The target was a bacterial protein containing a polymerase beta nucleotidyltransferase domain: MITDYERNVILQYAKKYNVSSVLLFGSSIEEEGANDIDLGVRGIEKKLFFKFYAELVKHLSKPVDLVDLSRKSLFNDIVEETGVRIYG

The starting design was a 91-residue minibinder: MSEEFSKESKEELKAIIRKVIKSLLAALEADGSTSSSTYRSFLYNMADNIDDADDPEEVESIYQALEARVKNPSSRKLEILYYLLKALAER

A model of the two together, with the target as the first chain:
């Protein structure tokens, strides 16, 4: 679960970096101990991905996992199936 | 303390990042957990991007992203391996 502040930071930078959509996905570990923020993104330019990640890490106090969903893989399919869209 | 970038420093940093990514991916292939899958996805994307990175700020962003990702609490062994490989690559 993310706070309103964390959500606003994510949405602000998703807009700045022209991201098409952001999914929040919850692995079982986010419920109990690790305060990781797990995000899947779609429609970001390849060269901007790590700049976007760096901005998130700079402005969020929790560790951030960021996955580029533009590639097809079994893991990305699971993220798409289980994630909650928070932008786009 | 922080390293200033030059053309040669950029290429040295890219080489360090490539070495660390390769070693981390090898270590992660022995681990089939979901956390490992997220980590590998991030590292594969990083490997693809580092070869195309042209300016020092882009390389620095990738380096900072790698360091931040390694410090994720999913595996202390991988964090220790990262710092060892970084130290060896900087010799």
């Amino acid at each position: 679960m993310i706070t309103d502040y964390e959500r606003n930071v994510i949405l602000q930078y998703a807009k700045k970096y022209n991201v098409s959509s952001v999914l929040l996905f919850g692995s079982s570990i986010e419920e109990e101990g690790a305060n990781d923020i797990d995000l899947g993104v779609r429609g970001i330019e390849k060269k901007l991905f790590f700049k976007f990640y760096a901005e998130l890490v700079k402005h969020l106090s929790k560790p951030v996992d960021l996955v580029d969903l533009s590639r097809k893989s079994l893991f990305n399919d699971i993220v798409e199936e289980t994630g909650v869209r928070i932008y786009g | 303390m922080s390293e200033e970038f030059s053309k040669e420093s950029k290429e040295e940093l890219k080489a360090i990042i490539r070495k660390v990514i390769k070693s981390l991916l090898a270590a992660l292939e022995a681990d089939g957990s979901t956390s490992s899958s997220t980590y590998r996805s991030f590292l594969y994307n990083m490997a693809d991007n580092i070869d195309d990175a042209d300016d020092p700020e882009e390389v620095e962003s990738i380096y900072q992203a790698l360091e931040a990702r390694v410090k994720n609490p999913s595996s202390r062994k991988l964090e220790i391996l990262y710092y060892l490989l970084k130290a060896l690559a900087e010799r």

The binder's second and third helices faced a site that combined aromatic residues (F25, F49, F50, Y53, F75) with charged ones (K46, K47, K51, D65, R71). All structures and binding outcomes here were computational estimates, and none was measured. Each step mutated the parent, meaning the best design up to that point.

Step 1 combined D48Q, E58L, A68L and R69Q. Binder D48 and R69 had formed salt bridges with target K46 and D65, while E58 grazed target K47 and A68 met target V57. The variant underperformed in silico and could not be placed reliably. Removing both salt bridges may have contributed.

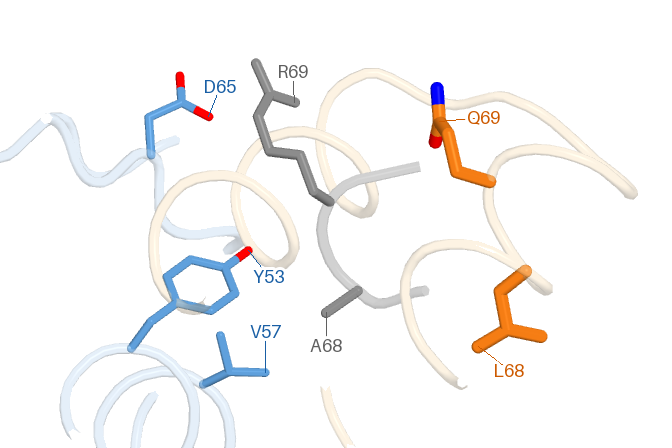
A68L and R69Q overlaid on the parent's pose near target Y53, V57 and D65, with old side chains gray, new ones orange and target residues blue. Dashes in these pictures mark polar contacts in a single prediction; only those that persist from model to model count as bonds in the text.

Step 2 made Y44F, E58G, A68G and N72Q, at positions that had touched target R71, K47, V57 and P63, mostly lightly. It underperformed the parent, leaving its binding mode uncertain. Glycine favors flexibility, so two in the third helix may have loosened it.

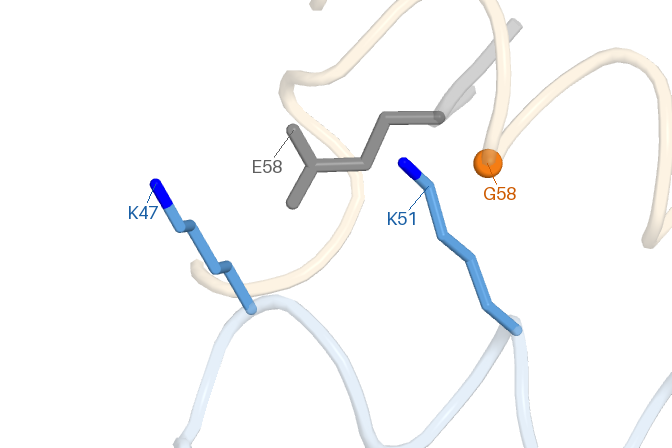
E58G beside target K47 and K51.

In step 3, I62R and P73I replaced residues resting on target F50 and P63. This pair underperformed, with no dependable model of the complex. A charged arginine plausibly suited the phenylalanine ring less well than isoleucine, though losing the loop proline could also have mattered.

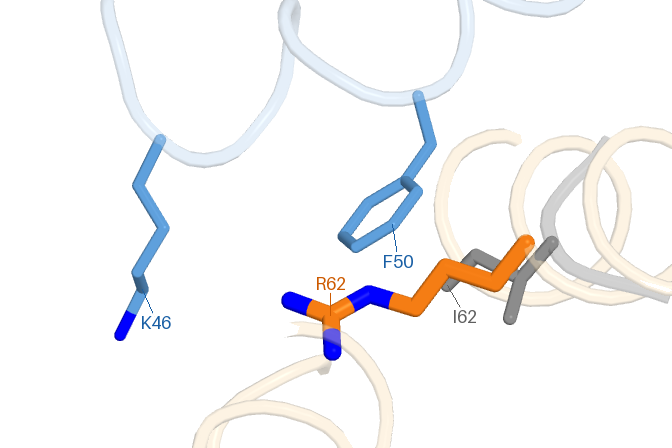
I62R near target K46 and F50.

Step 4 brought S41M, F42H, Y44K and E58S. Binder F42 had nestled against target F49, F50 and Y53, whereas the others only skimmed the site. The result underperformed, its orientation unresolved. The more polar histidine may have fitted that aromatic cluster poorly.

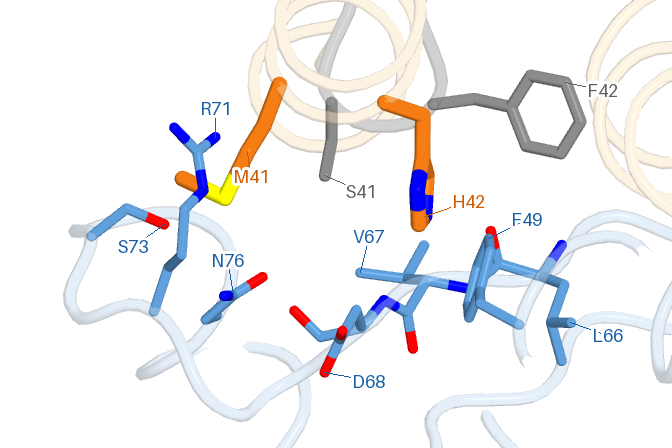
F42H and S41M overlaid on the parent's pose near target F49, V67 and R71.

Step 5 paired S37G, at a contact with target F75, with M46D, at a contact with target F50. The design underperformed and gave no trustworthy pose. Aspartate is costly to shield from water, which made it a likely liability beside F50.

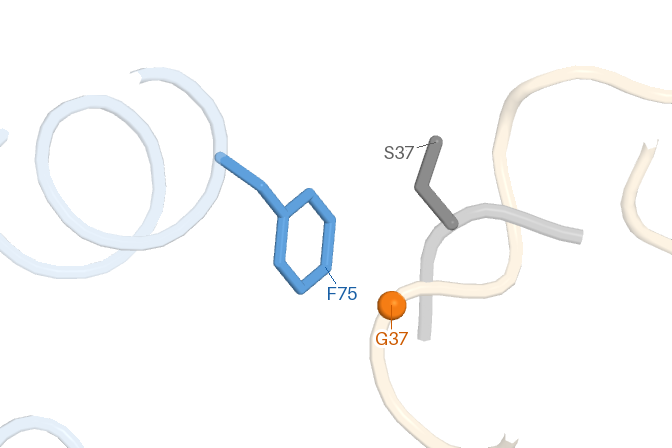
S37G overlaid on the parent's pose beside target F75.

Step 6 introduced S41G and N49G. Binder S41 had brushed target V67 and R71, and N49 had lain against target K46 and F50. The variant underperformed, and its contacts could not be assigned. Glycines probably cost both contact surface and stability in the second helix.

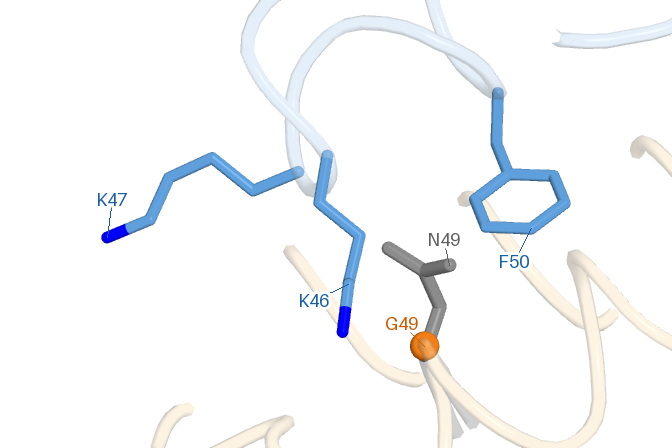
N49G near target K46, K47 and F50.

Step 7 made F42E, N45V, S61E and A65W, all at positions bordering target F50, with binder F42 and A65 also reaching target Y53. It underperformed without settling into a clear arrangement. Extra negative charge and a bulky tryptophan could each have disturbed packing around these rings.

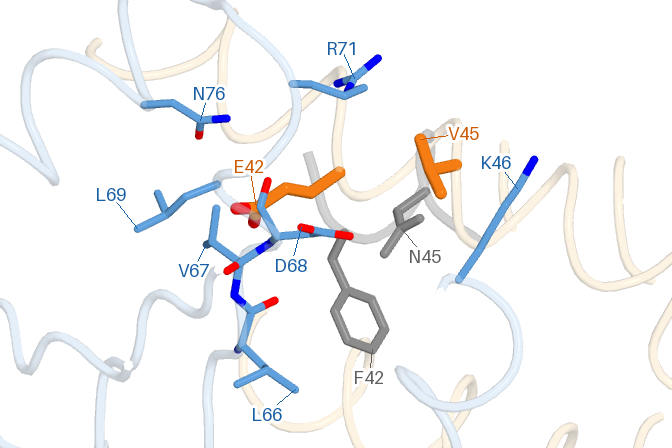
F42E and N45V overlaid on the parent's pose near target K46, V67 and R71.

Step 8 tested S37T, facing target F75, and F42Y, facing target F49, F50 and Y53. The pair underperformed, again without a reliable pose. Perhaps the aromatic cluster could not accommodate tyrosine's hydroxyl, although threonine's branching also disfavors helices.

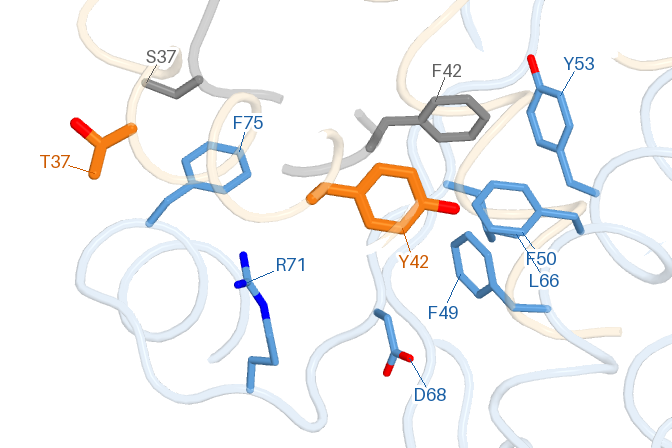
F42Y and S37T overlaid on the parent's pose near target F49, F50, Y53 and F75.

Step 9 combined T38I, N45S, E57D and E58Q. Binder T38 had touched target D65 and F75, and N45 target F49 and F50, while E58 grazed target K47 and E57 had no lasting partner. This variant outperformed the start in silico and became the parent. Binder I38 now also reached target F25 and V67, suggesting that the larger nonpolar side chain filled a hydrophobic patch. On the binder, S45 kept its neighbors, D57 brushed target K51, Q58 settled against target K47, and the unchanged S61 against target F50. No single mutation could be credited.

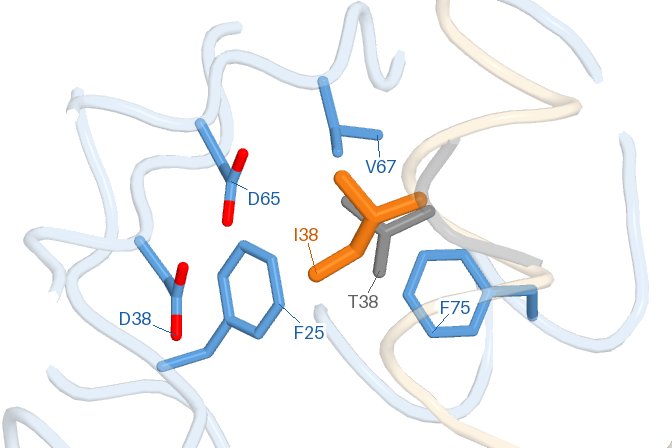
T38I among target F25, D38, D65, V67 and F75.

Step 10 made S37Y, I38N, F42I and N72M. The first two positions had shared target F75, binder F42 had met the cluster around target F50, and N72 had grazed target P63. It underperformed by a wide margin, with no credible placement. A polar residue at 38 and a lost ring at 42 probably compromised both hydrophobic patches.

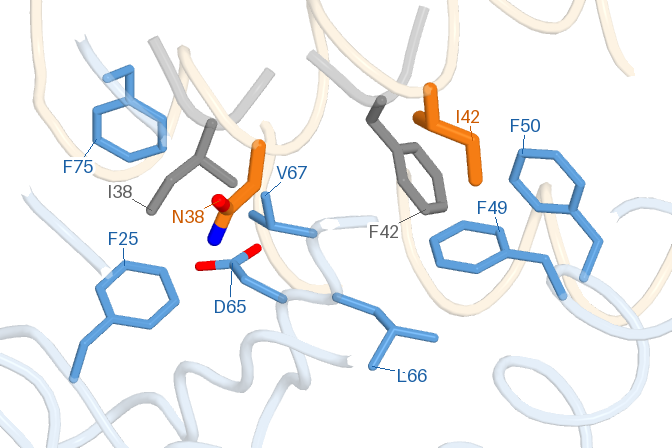
I38N and F42I overlaid on the parent's pose near target F25, F50 and F75.

Step 11 applied S41D, D48G, N49L and R69H. In this parent, binder D48 and R69 formed salt bridges with target R71 and D65, N49 hydrogen-bonded to the backbone of target K46, and S41 skimmed target V67. The variant underperformed badly, and its geometry stayed uncertain. The replacements were ill suited to preserving those polar links, a possible explanation.

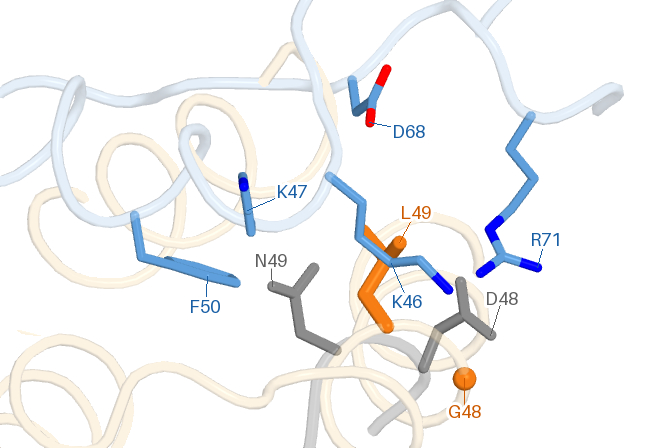
N49L and D48G overlaid on the parent's pose near target K46, F50 and R71.

Step 12 paired T34F with N72R. Binder T34 had made glancing contact with target F25 and F75, as had N72 with target P63. The pair outperformed the parent and was kept. Binder F34 rested on target F75, while R72 lay along target P63, hydrogen-bonded to the V64 backbone and formed a salt bridge with D65. Ring packing, charge pairing or both apparently outweighed the loss of binder D48's bridge to target R71.

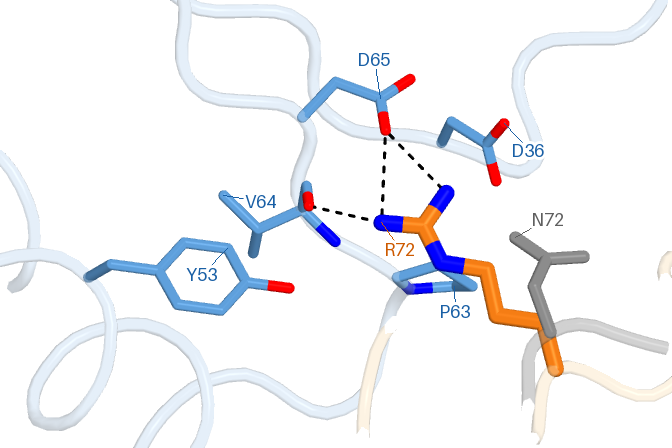
N72R near target P63, V64 and D65.

Step 13 made A27E, S61A, A65V and R69K. Binder S61 had contacted target F50 and K51, A65 target F50 and Y53, and R69 target D65, while A27 had no regular partner. The design outperformed the parent and replaced it. Binder V65 additionally reached target A54, A61 and K69 retained their partners, and E27 stayed out of contact. A snugger nonpolar fit may have helped, even though binder F42 lost target F49, and binder D48 and N49 lost target K46.

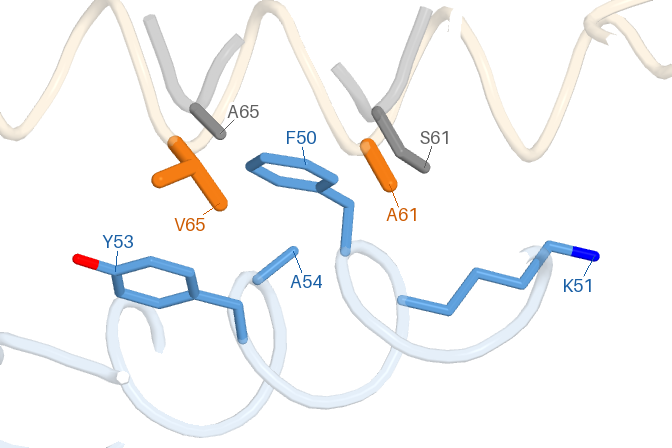
A65V and S61A against target F50, K51, Y53 and A54.

Step 14 tried D52E and K69A, at residues that had formed salt bridges with target K46 and D65, respectively. The variant underperformed. Binder E52 only grazed target K46, and A69 made no persistent contact. Both bridges were gone, the likely cause, and keeping the negative charge at 52 had not sufficed to preserve its pairing.

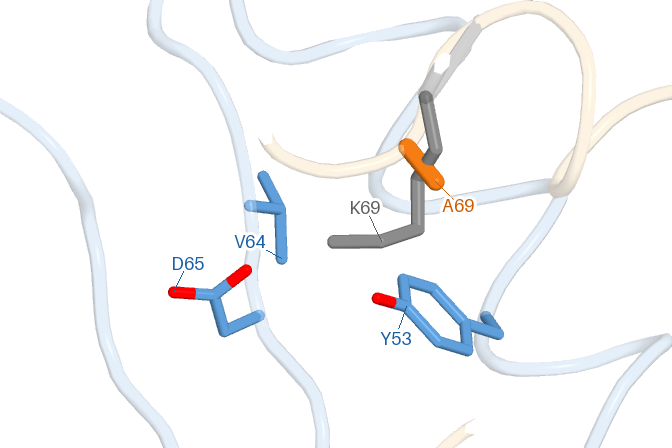
K69A near target Y53, V64 and D65.

Step 15 combined Y44Q, M46T, D55P and Q58R. Binder Y44, M46 and Q58 had leaned on target R71, F50 and K47, and D55 had paired with target K51. It underperformed heavily and yielded no convincing pose. Removing an acid and adding arginine near target lysines may have been unfavorable, as may shortening residue 46.

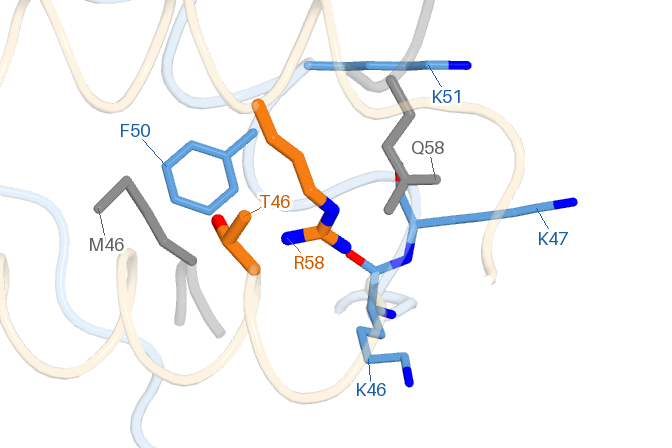
Q58R and M46T overlaid on the parent's pose near target K46, K47, F50 and K51.

Step 16 made M46Q, at the contact with target F50, and D57E, where the aspartate had brushed target K51. The pair fell far short of the parent in silico, with its placement in doubt. Since D57E merely restored the starting residue, the polar amide beside F50 was the likelier cause, though it was not tested alone.

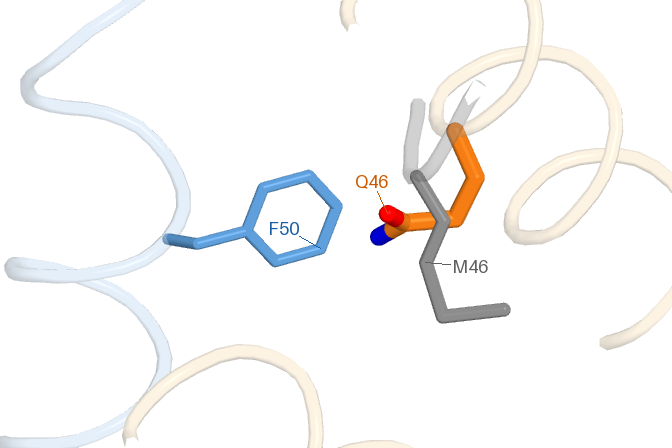
M46Q beside target F50.

Step 17 introduced S37E and Y82S. Binder S37 had touched target F75, while Y82, in the fourth helix, had no consistent target contact. The variant outperformed the parent and was carried forward. Binder E37 still met target F75 and S82 remained out of contact, so the contacts did not explain the gain.

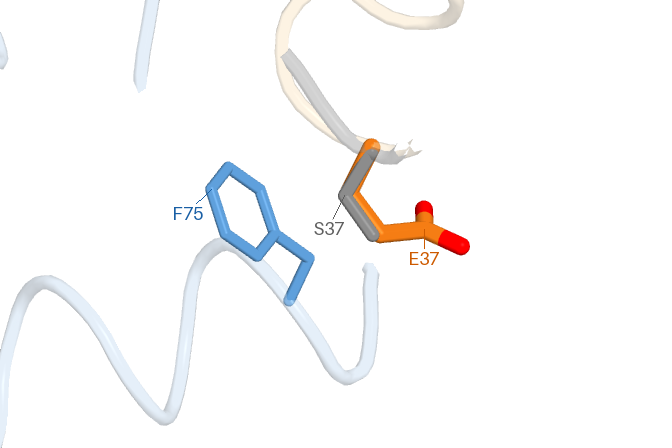
S37E beside target F75.

Step 18 made F34I, E37V, I38A and M46F. Binder F34 by now touched target F25, E30, F75 and I78, with E37 and I38 sharing F75, and M46 lay on target F50. The design underperformed by a large margin. Binder I34 and A38 touched only target D65, V37 took up target F25, V67 and F75, and F46 stayed on target F50. Binder S35 and S41 gained hydrogen bonds, but F42, Q58 and V65 lost contact with target Y53, K47 and F50, respectively. Smaller side chains at 34 and 38 may have let the binder shift.

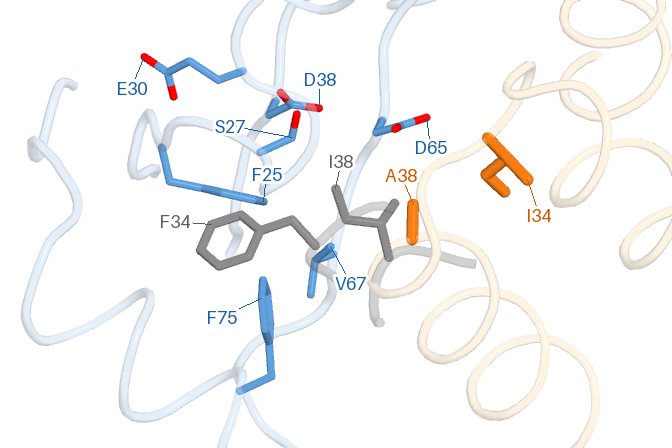
I38A and F34I near target F25, E30, D65 and F75.

The best design came from step 17 and carried the mutations of steps 9, 12, 13 and 17. It far outperformed the start in silico, with a confidently predicted interface: MSEEFSKESKEELKAIIRKVIKSLLAELEADGSFSSEIYRSFLYSMADNIDDADDPDQVEAIYQVLEAKVKRPSSRKLEILSYLLKALAER

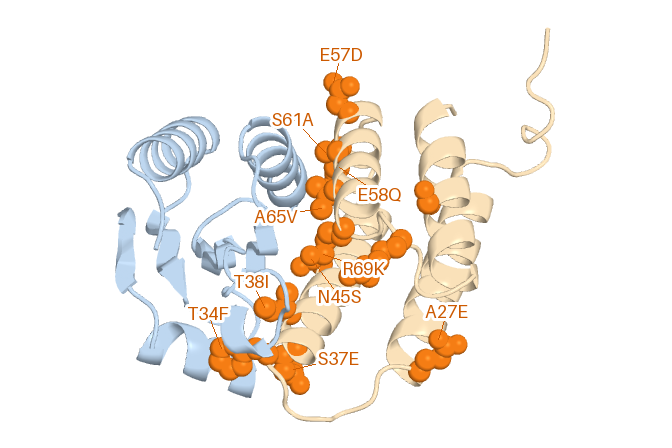
The final complex, with the target pale blue, the binder pale orange and side chains that differ from the start as orange spheres.

The predictions favored covering two hydrophobic patches. Around target F25 and F75, the binder did best with large nonpolar residues, F34 and I38. Around target F50 and Y53, it used the ring of F42, the flexible M46, and aliphatic A61, I62 and V65, with small S45 and polar N49 alongside. At the edges, the models favored opposite charges within reach: binder D52 and D55 for target K46 and K51, and binder K69 for target D65, where it also hydrogen-bonded to target Y53. Binder R72 was retained, but its contacts were not among those of the final interface.

The predictions disfavored glycines in the contacting helices, shrinking residues 34 and 38, polar substitutions at 42, 46 or 62, and losing the salt bridges at 52 and 69. Because mutations always came in groups, these preferences remained inferences about individual positions.